Side-chain changes in a minibinder against a dienelactone hydrolase domain-containing protein

The target, a dienelactone hydrolase domain-containing protein from Verrucomicrobiota: MDLTRIYLTGNSMGGYGSWLWGGNSPEHFAAIAPIVGGIGAGGPKAVTKDLDKWAKNLAKVPVYAFAGAKDKVVPAERSERMVSAIRKAGGKLARIKIYPNEGHGAKRLVISSAEYYEWMFSQKRK

The starting binder, 66 residues long: MKYIEASKNGLRVIVVEELSEEEKEKFKKLFLKTLKEIKENFGDEFEEDEIKFPIEKKDGLDFNFN

The two are predicted to dock like this:
Amino acid sequence: MDLTRIYLTGNSMGGYGSWLWGGNSPEHFAAIAPIVGGIGAGGPKAVTKDLDKWAKNLAKVPVYAFAGAKDKVVPAERSERMVSAIRKAGGKLARIKIYPNEGHGAKRLVISSAEYYEWMFSQKRK
Amino acid sequence: MKYIEASKNGLRVIVVEELSEEEKEKFKKLFLKTLKEIKENFGDEFEEDEIKFPIEKKDGLDFNFN
């Protein structure tokens, strides 16, 4: 079976899971879309010691991160930091959208947006 | 557009294709293996509210996680 349209996504704890899994093993996915997700174990603001490893792996797959500028649970900077690292590792198509007026609740706007599904479903695993 | 998904604790894996019964079984195995790998790597730091999808699923294939 050759599945070319499997997508990894998720919000908050699931957003962290998306970073974690994609950062370790991106090969099954056509695209990865973390939503308001932390980038480390031990808390929503933690930063993994494996950031460079995750970035190299995530550079192999299309990534679109989503965050709220006012998020006090998982700061948008965490998603910004991860996307910046992916781009430096060669993932030039890695993207982020930051909702300027939203906190952690940005996750609800993302999962109800056409943009999120249209971007994700337009990707196909090579 | 039709898709199926597996989701738990805010994590989602979405498959967008019409699948044969054989393909559905293979995907179920892949998802369960994948969920096990995520659980082995997750810290149980906090729980998420379940979020319902705004796009209606047409094929209704749900995996039993319990």

The site centered on a target strand, where R5, Y7, T9 and N11 made backbone hydrogen bonds with binder residues V16, I14, R12 and G10. The binder's strand and helix also covered a helical stretch of the target from M13 to W21, while binder loops reached target I111, Y117 and F121. All structures and binding effects described here were predicted by computation, and none was measured.

Each variant was made from, and compared with, the best design so far, called the baseline. Mutations always refer to the binder.

The first variant, E47K/P54D, changed two loop residues. E47 had only grazed target M13, and P54 had rested against target Y117. The pair was predicted to be harmless, with no advantage, and was not kept. Neither new residue held a lasting contact with the target, which suggests that the old contacts had contributed little.

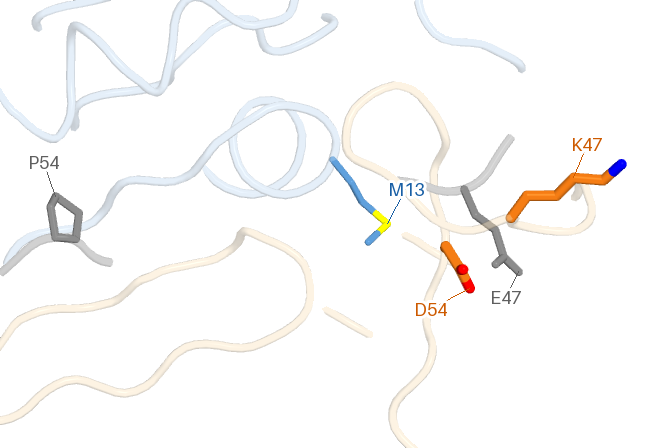
E47K/P54D near target M13, with the old binder laid onto the new pose; old side chains are gray, new ones orange and target residues blue. Dashes in these pictures mark polar contacts in a single prediction; a bond that most other predictions lack is treated as absent in the text.

I55W put a large aromatic group at a loop position where isoleucine had made no consistent contact with the target. The result was a predicted loss, and the starting design remained the baseline. The variant could not be placed reliably on the target, so no contacts were available to explain the loss.

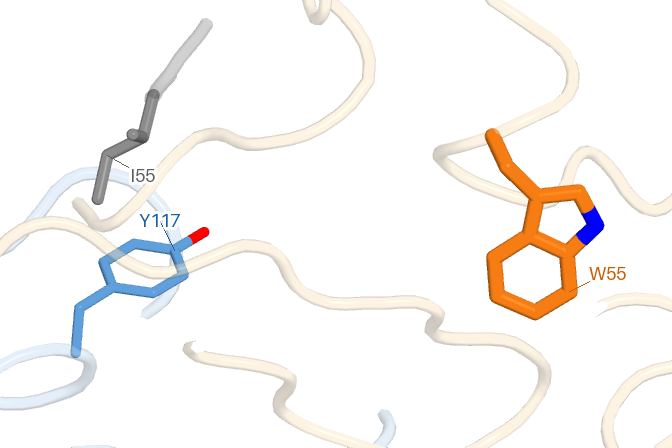
I55W and target Y117, with the variant laid onto the earlier design's pose.

V13Y/F42H altered the strand and the helix together. Binder V13 had touched target W21, and binder F42 had lain against target M13 and Y16. Predicted binding was essentially unchanged, and the baseline stood. The new tyrosine still met target W21. The histidine kept both old partners, reached target G43 and hydrogen-bonded to the backbone of target G40, while binder N41 gained a backbone hydrogen bond with target G42. The new polar bonds may only have repaid the cost of removing water from those groups, or the two mutations may have offset each other.

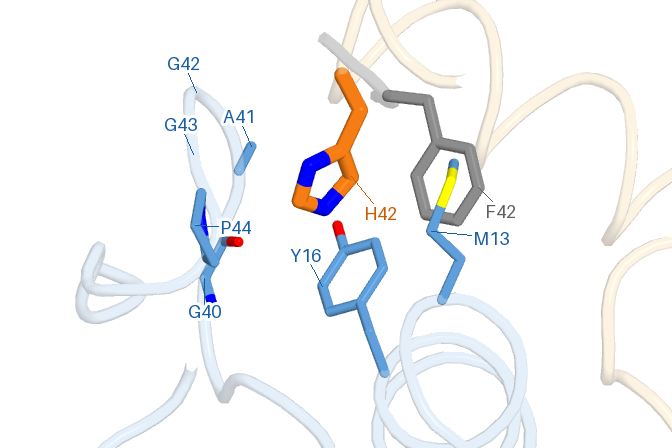
F42H among target M13, Y16 and G40 to P44, with the old binder laid onto the new pose.

V16A shortened the residue just past the end of the binder's pairing strand. Valine had made a backbone hydrogen bond with target R5 and had contacted target R5, Y7 and F121. The mutation was predicted to improve binding and entered the baseline. Alanine kept both interactions with target R5 but gave up Y7 and F121, and binder E23 lost touch with target M1. Lost contacts do not explain a gain, though a smaller side chain might have let the paired strands settle more comfortably.

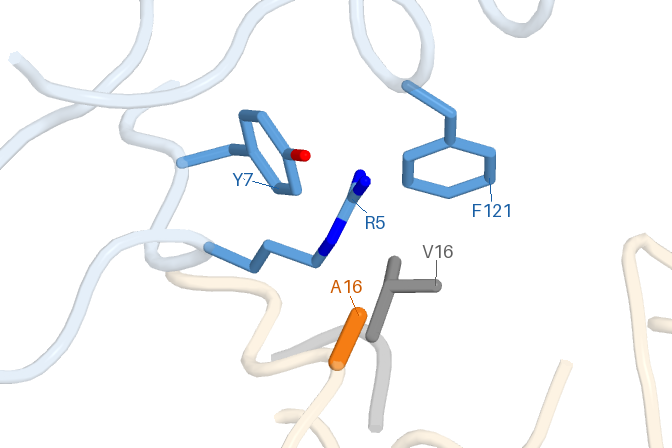
V16A beside target R5, Y7 and F121.

F31P replaced a phenylalanine in the binder's helix that had leaned on target W21. A large predicted loss followed, and the mutation was discarded. No dependable bound arrangement emerged. Proline lacks the amide hydrogen needed for a helical hydrogen bond, so it probably distorted the helix as well as removing an aromatic contact.

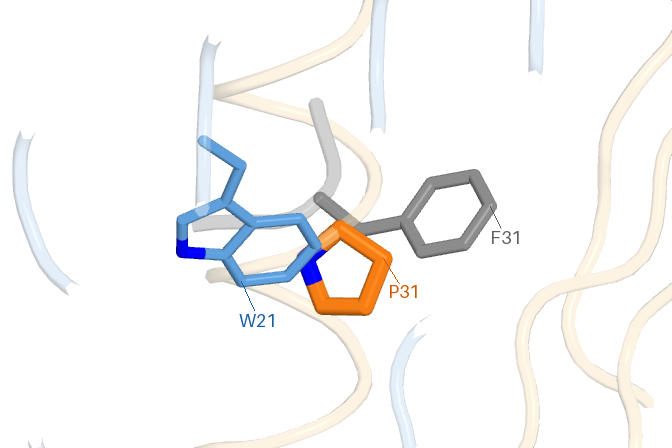
F31P and target W21, with the variant laid onto the earlier design's pose.

In F63H, a loop phenylalanine that had contacted target Y117 became histidine. This was predicted to be harmful and was not carried forward. Histidine found no stable partner on the target, and the hydrogen bond from binder R12 to target Y117 disappeared too. The more hydrophobic ring may have helped organize the binder around that tyrosine.

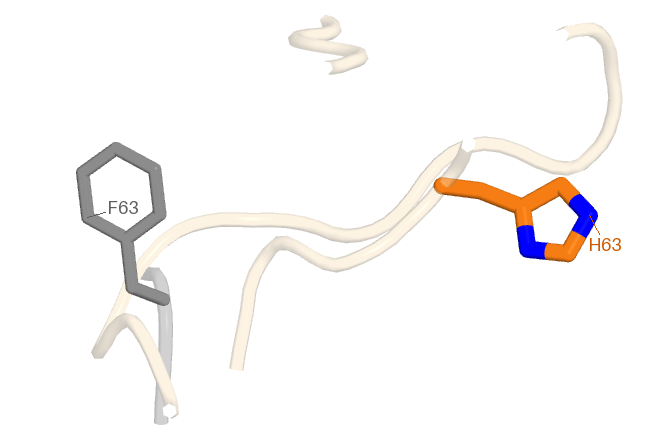
F63H, with the old binder laid onto the new pose and no target residue near enough to be drawn.

L11Q changed a strand leucine that had sat against target G14 and G17. It was predicted to impair binding severely, so leucine stayed. The variant's position on the target became uncertain. Glycines leave a shallow hollow on the face of a helix, which a leucine can fill, and glutamine would probably have buried a polar amide there without suitable partners.

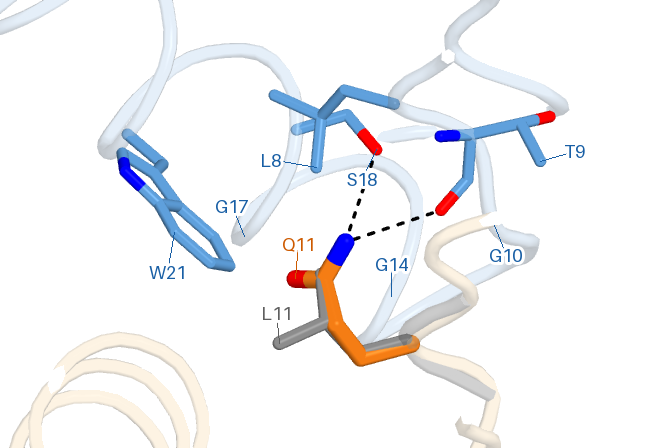
L11Q among target L8 to G10, G14, G17, S18 and W21.

G10T/E17Q changed the loops at both ends of the pairing strand. Binder G10 had made a backbone hydrogen bond with target N11. Binder E17 had touched target L3 and R5 and hydrogen-bonded to the backbone of target T4 and R5. The pair gave a predicted loss and was dropped.

Threonine preserved the bond to target N11. Glutamine kept the glutamate's hydrogen bonds, added one to the backbone of target D2, and lay against target L3 and I6. Binder N9, F27 and L30 picked up contacts, but binder M1 left target F121 and binder R12 lost its bond to target Y117. The binder may have shifted away from those aromatic residues, although neither mutation could be blamed individually.

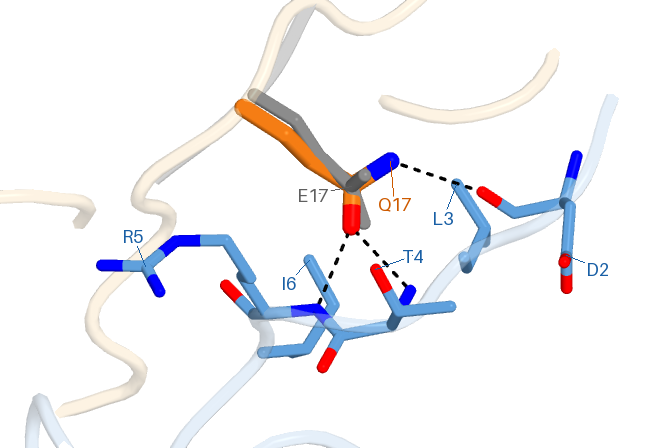
E17Q alongside target D2 to I6.

F27W/F42Y enlarged two aromatic residues of the binder's helix. F27 had contacted target M1, I6 and H28, while F42 had contacted target M13, Y16, G43 and P44. Together they produced a predicted gain, and both joined V16A in the baseline. Tryptophan kept target I6 and H28, left M1, and added W21 and F29. Tyrosine had the same partners as the phenylalanine before it. A broader ring filling the aromatic cluster around target W21 is a plausible reason, but neither mutation was tested alone, so the credit belongs to the pair.

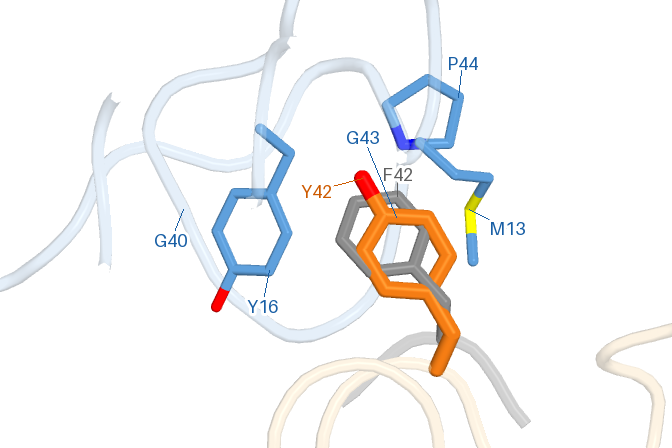
F42Y with target M13, Y16, G40, G43 and P44.

R12W replaced a strand arginine that had paired with the backbone of target T9, rested against that residue, and hydrogen-bonded to target Y117. The predicted loss was large, and arginine was retained. The modelled complex was too uncertain to interpret. A rigid indole probably could neither fit where the slender arginine had lain nor reproduce its polar reach.

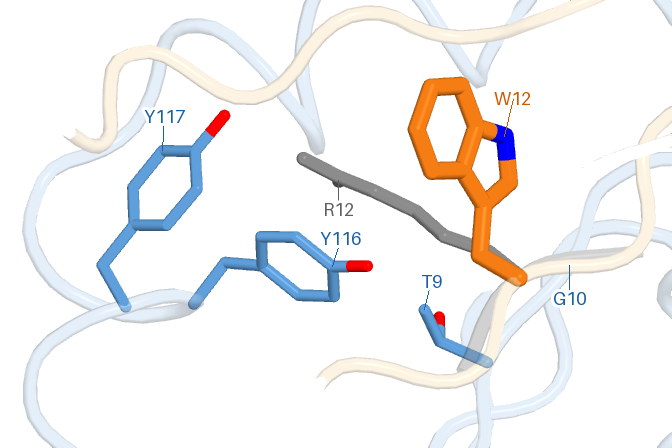
R12W near target T9, G10, Y116 and Y117.

L11A/F46Y trimmed the leucine that by then touched target G14, G17 and W21, and added a hydroxyl to a loop phenylalanine lying against target M13. The combination was predicted to be very harmful and was set aside. It yielded no trustworthy placement on the target. Alanine likely left the hollow over the glycines unfilled, in keeping with the sensitivity seen in L11Q, though F46Y may have contributed.

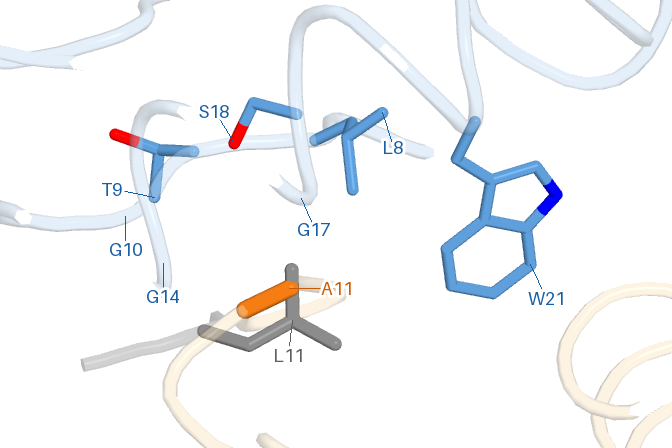
L11A among target L8 to G10, G14, G17, S18 and W21.

G10Q added a side chain to the binder loop glycine whose backbone had bonded to target N11. It brought a large predicted loss, and the baseline was unchanged. Yet the backbone bond survived, and glutamine added both a hydrogen bond and packing with target N11. Binder L30 also reached target H28, and binder F65 reached target I111. These contacts do not account for the result. The loop may need a backbone shape that glycine adopts most easily, which would also fit the loss with G10T/E17Q.

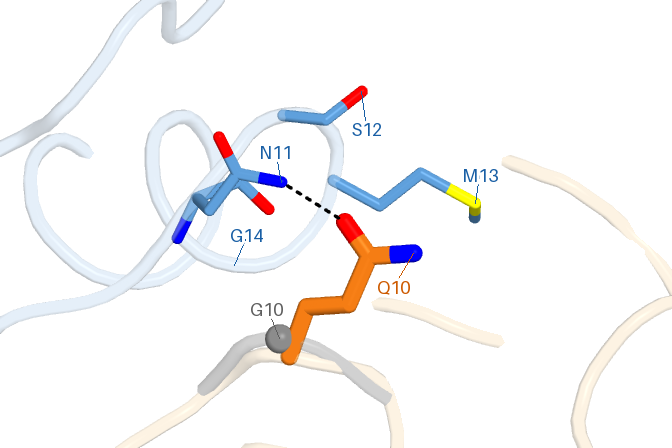
G10Q next to target N11, S12, M13 and G14.

L11Y/I55Y introduced two tyrosines. Binder L11 had covered target G14, G17 and W21, and in this baseline binder I55 had touched target Y117. The variant was predicted to impair binding greatly and was rejected. Its binding geometry was unresolved. Tyrosine may have been too bulky for the shallow space at binder position 11. The effect of I55Y could not be separated, but every variant that replaced L11 had fared very poorly.

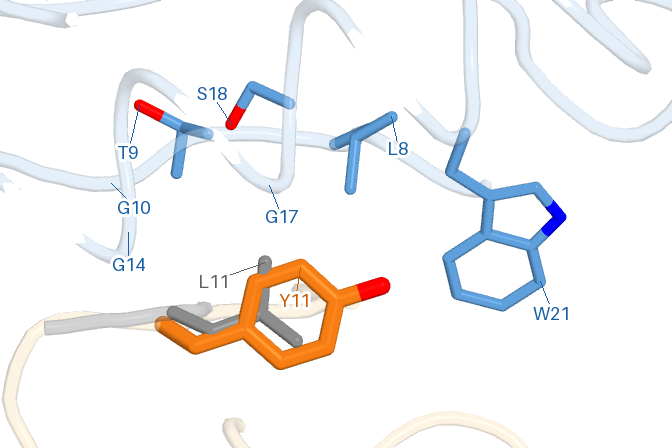
L11Y among target L8 to G10, G14, G17, S18 and W21.

I55F exchanged that same loop isoleucine, in contact with target Y117, for phenylalanine. The mutation was predicted to be helpful and was added to the baseline. Phenylalanine made no persistent contact with the target, so the interface offered no direct explanation. It may have settled the binder's own loop. Aromatic character alone seemed insufficient, since tryptophan here had given a predicted loss, albeit in the starting design.

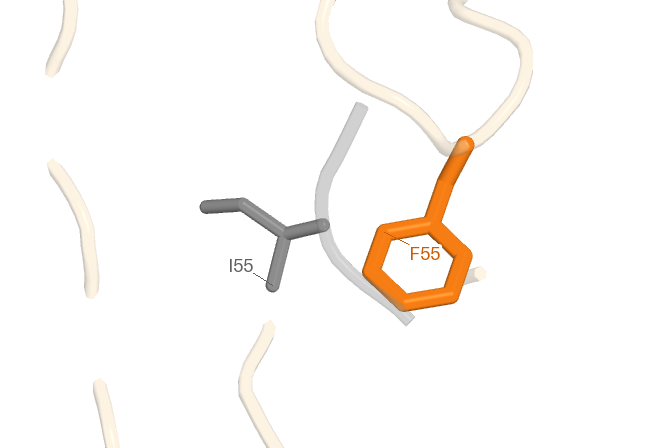
I55F, with the old binder laid onto the new pose and no target residue near enough to be drawn.

I38E placed a charge in the binder's helix, where isoleucine had nestled against target M13, Y16 and G17. A predicted loss kept it out of the baseline. Glutamate still touched target M13 and G17 but no longer Y16. Burying a carboxylate against this largely nonpolar surface was probably costly.

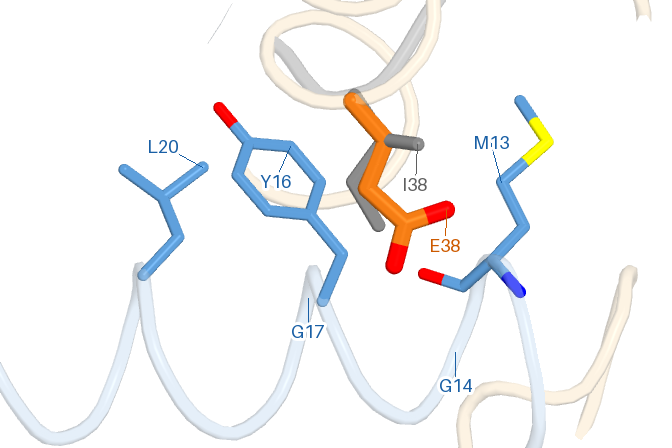
I38E facing target M13, G14, Y16, G17 and L20.

V15I added one carbon to a strand valine that had contacted target I6. It was predicted to impair binding, and valine was kept. Isoleucine met the same partner, while binder M1 moved from target F121 to target R5 and binder E17 gained a hydrogen bond to target T4. The extra bulk may have crowded an already snug fit and displaced the binder's N-terminus.

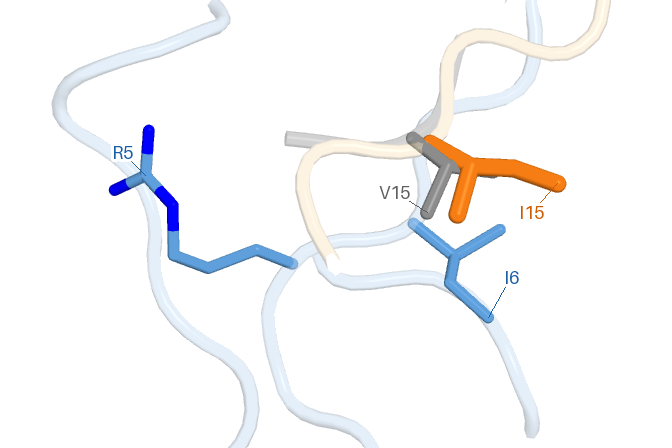
V15I beside target R5 and I6.

The best design overall was V16A/F27W/F42Y/I55F, a large predicted gain over the start, with a confidently modelled interface.

Its sequence: MKYIEASKNGLRVIVAEELSEEEKEKWKKLFLKTLKEIKENYGDEFEEDEIKFPFEKKDGLDFNFN

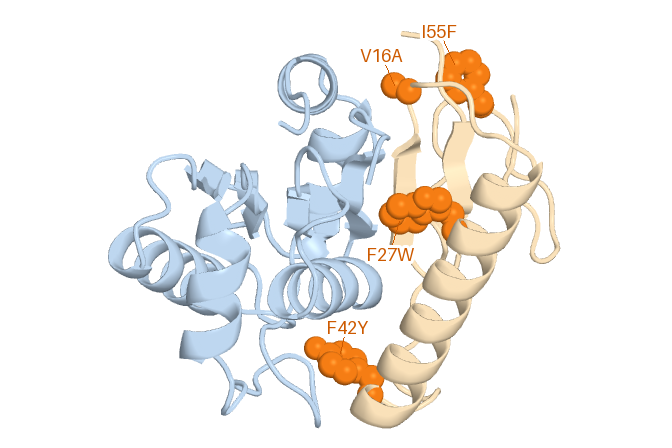
The whole final complex, with the target pale blue, the binder pale orange and the side chains that differ from the start as orange spheres.

Against this target, the predictions favored a binder whose residues 10 to 16 paired with the target backbone from N11 to R5. Along that stretch they preferred glycine at 10, leucine at 11 over target G14 and G17, and arginine at 12 reaching target Y117. Small side chains suited the other end, with valine preferred to isoleucine at 15 and alanine to valine at 16. Binder I14, never varied, bridged target Y7, T9, M120 and F121.

On the binder's helix, the predictions favored a hydrophobic, aromatic face: W27 and F31 around target W21, and I38 and Y42 against target M13 and Y16, with W27 and Y42 supported only as a pair. In the loops they favored phenylalanine at 55 and 63, although neither steadily touched the target in the final model. They disfavored replacing binder G10, L11 or R12, putting proline at 31 in the helix, and placing a negative charge at 38. Extra contacts or hydrogen bonds alone were no assurance of a predicted gain.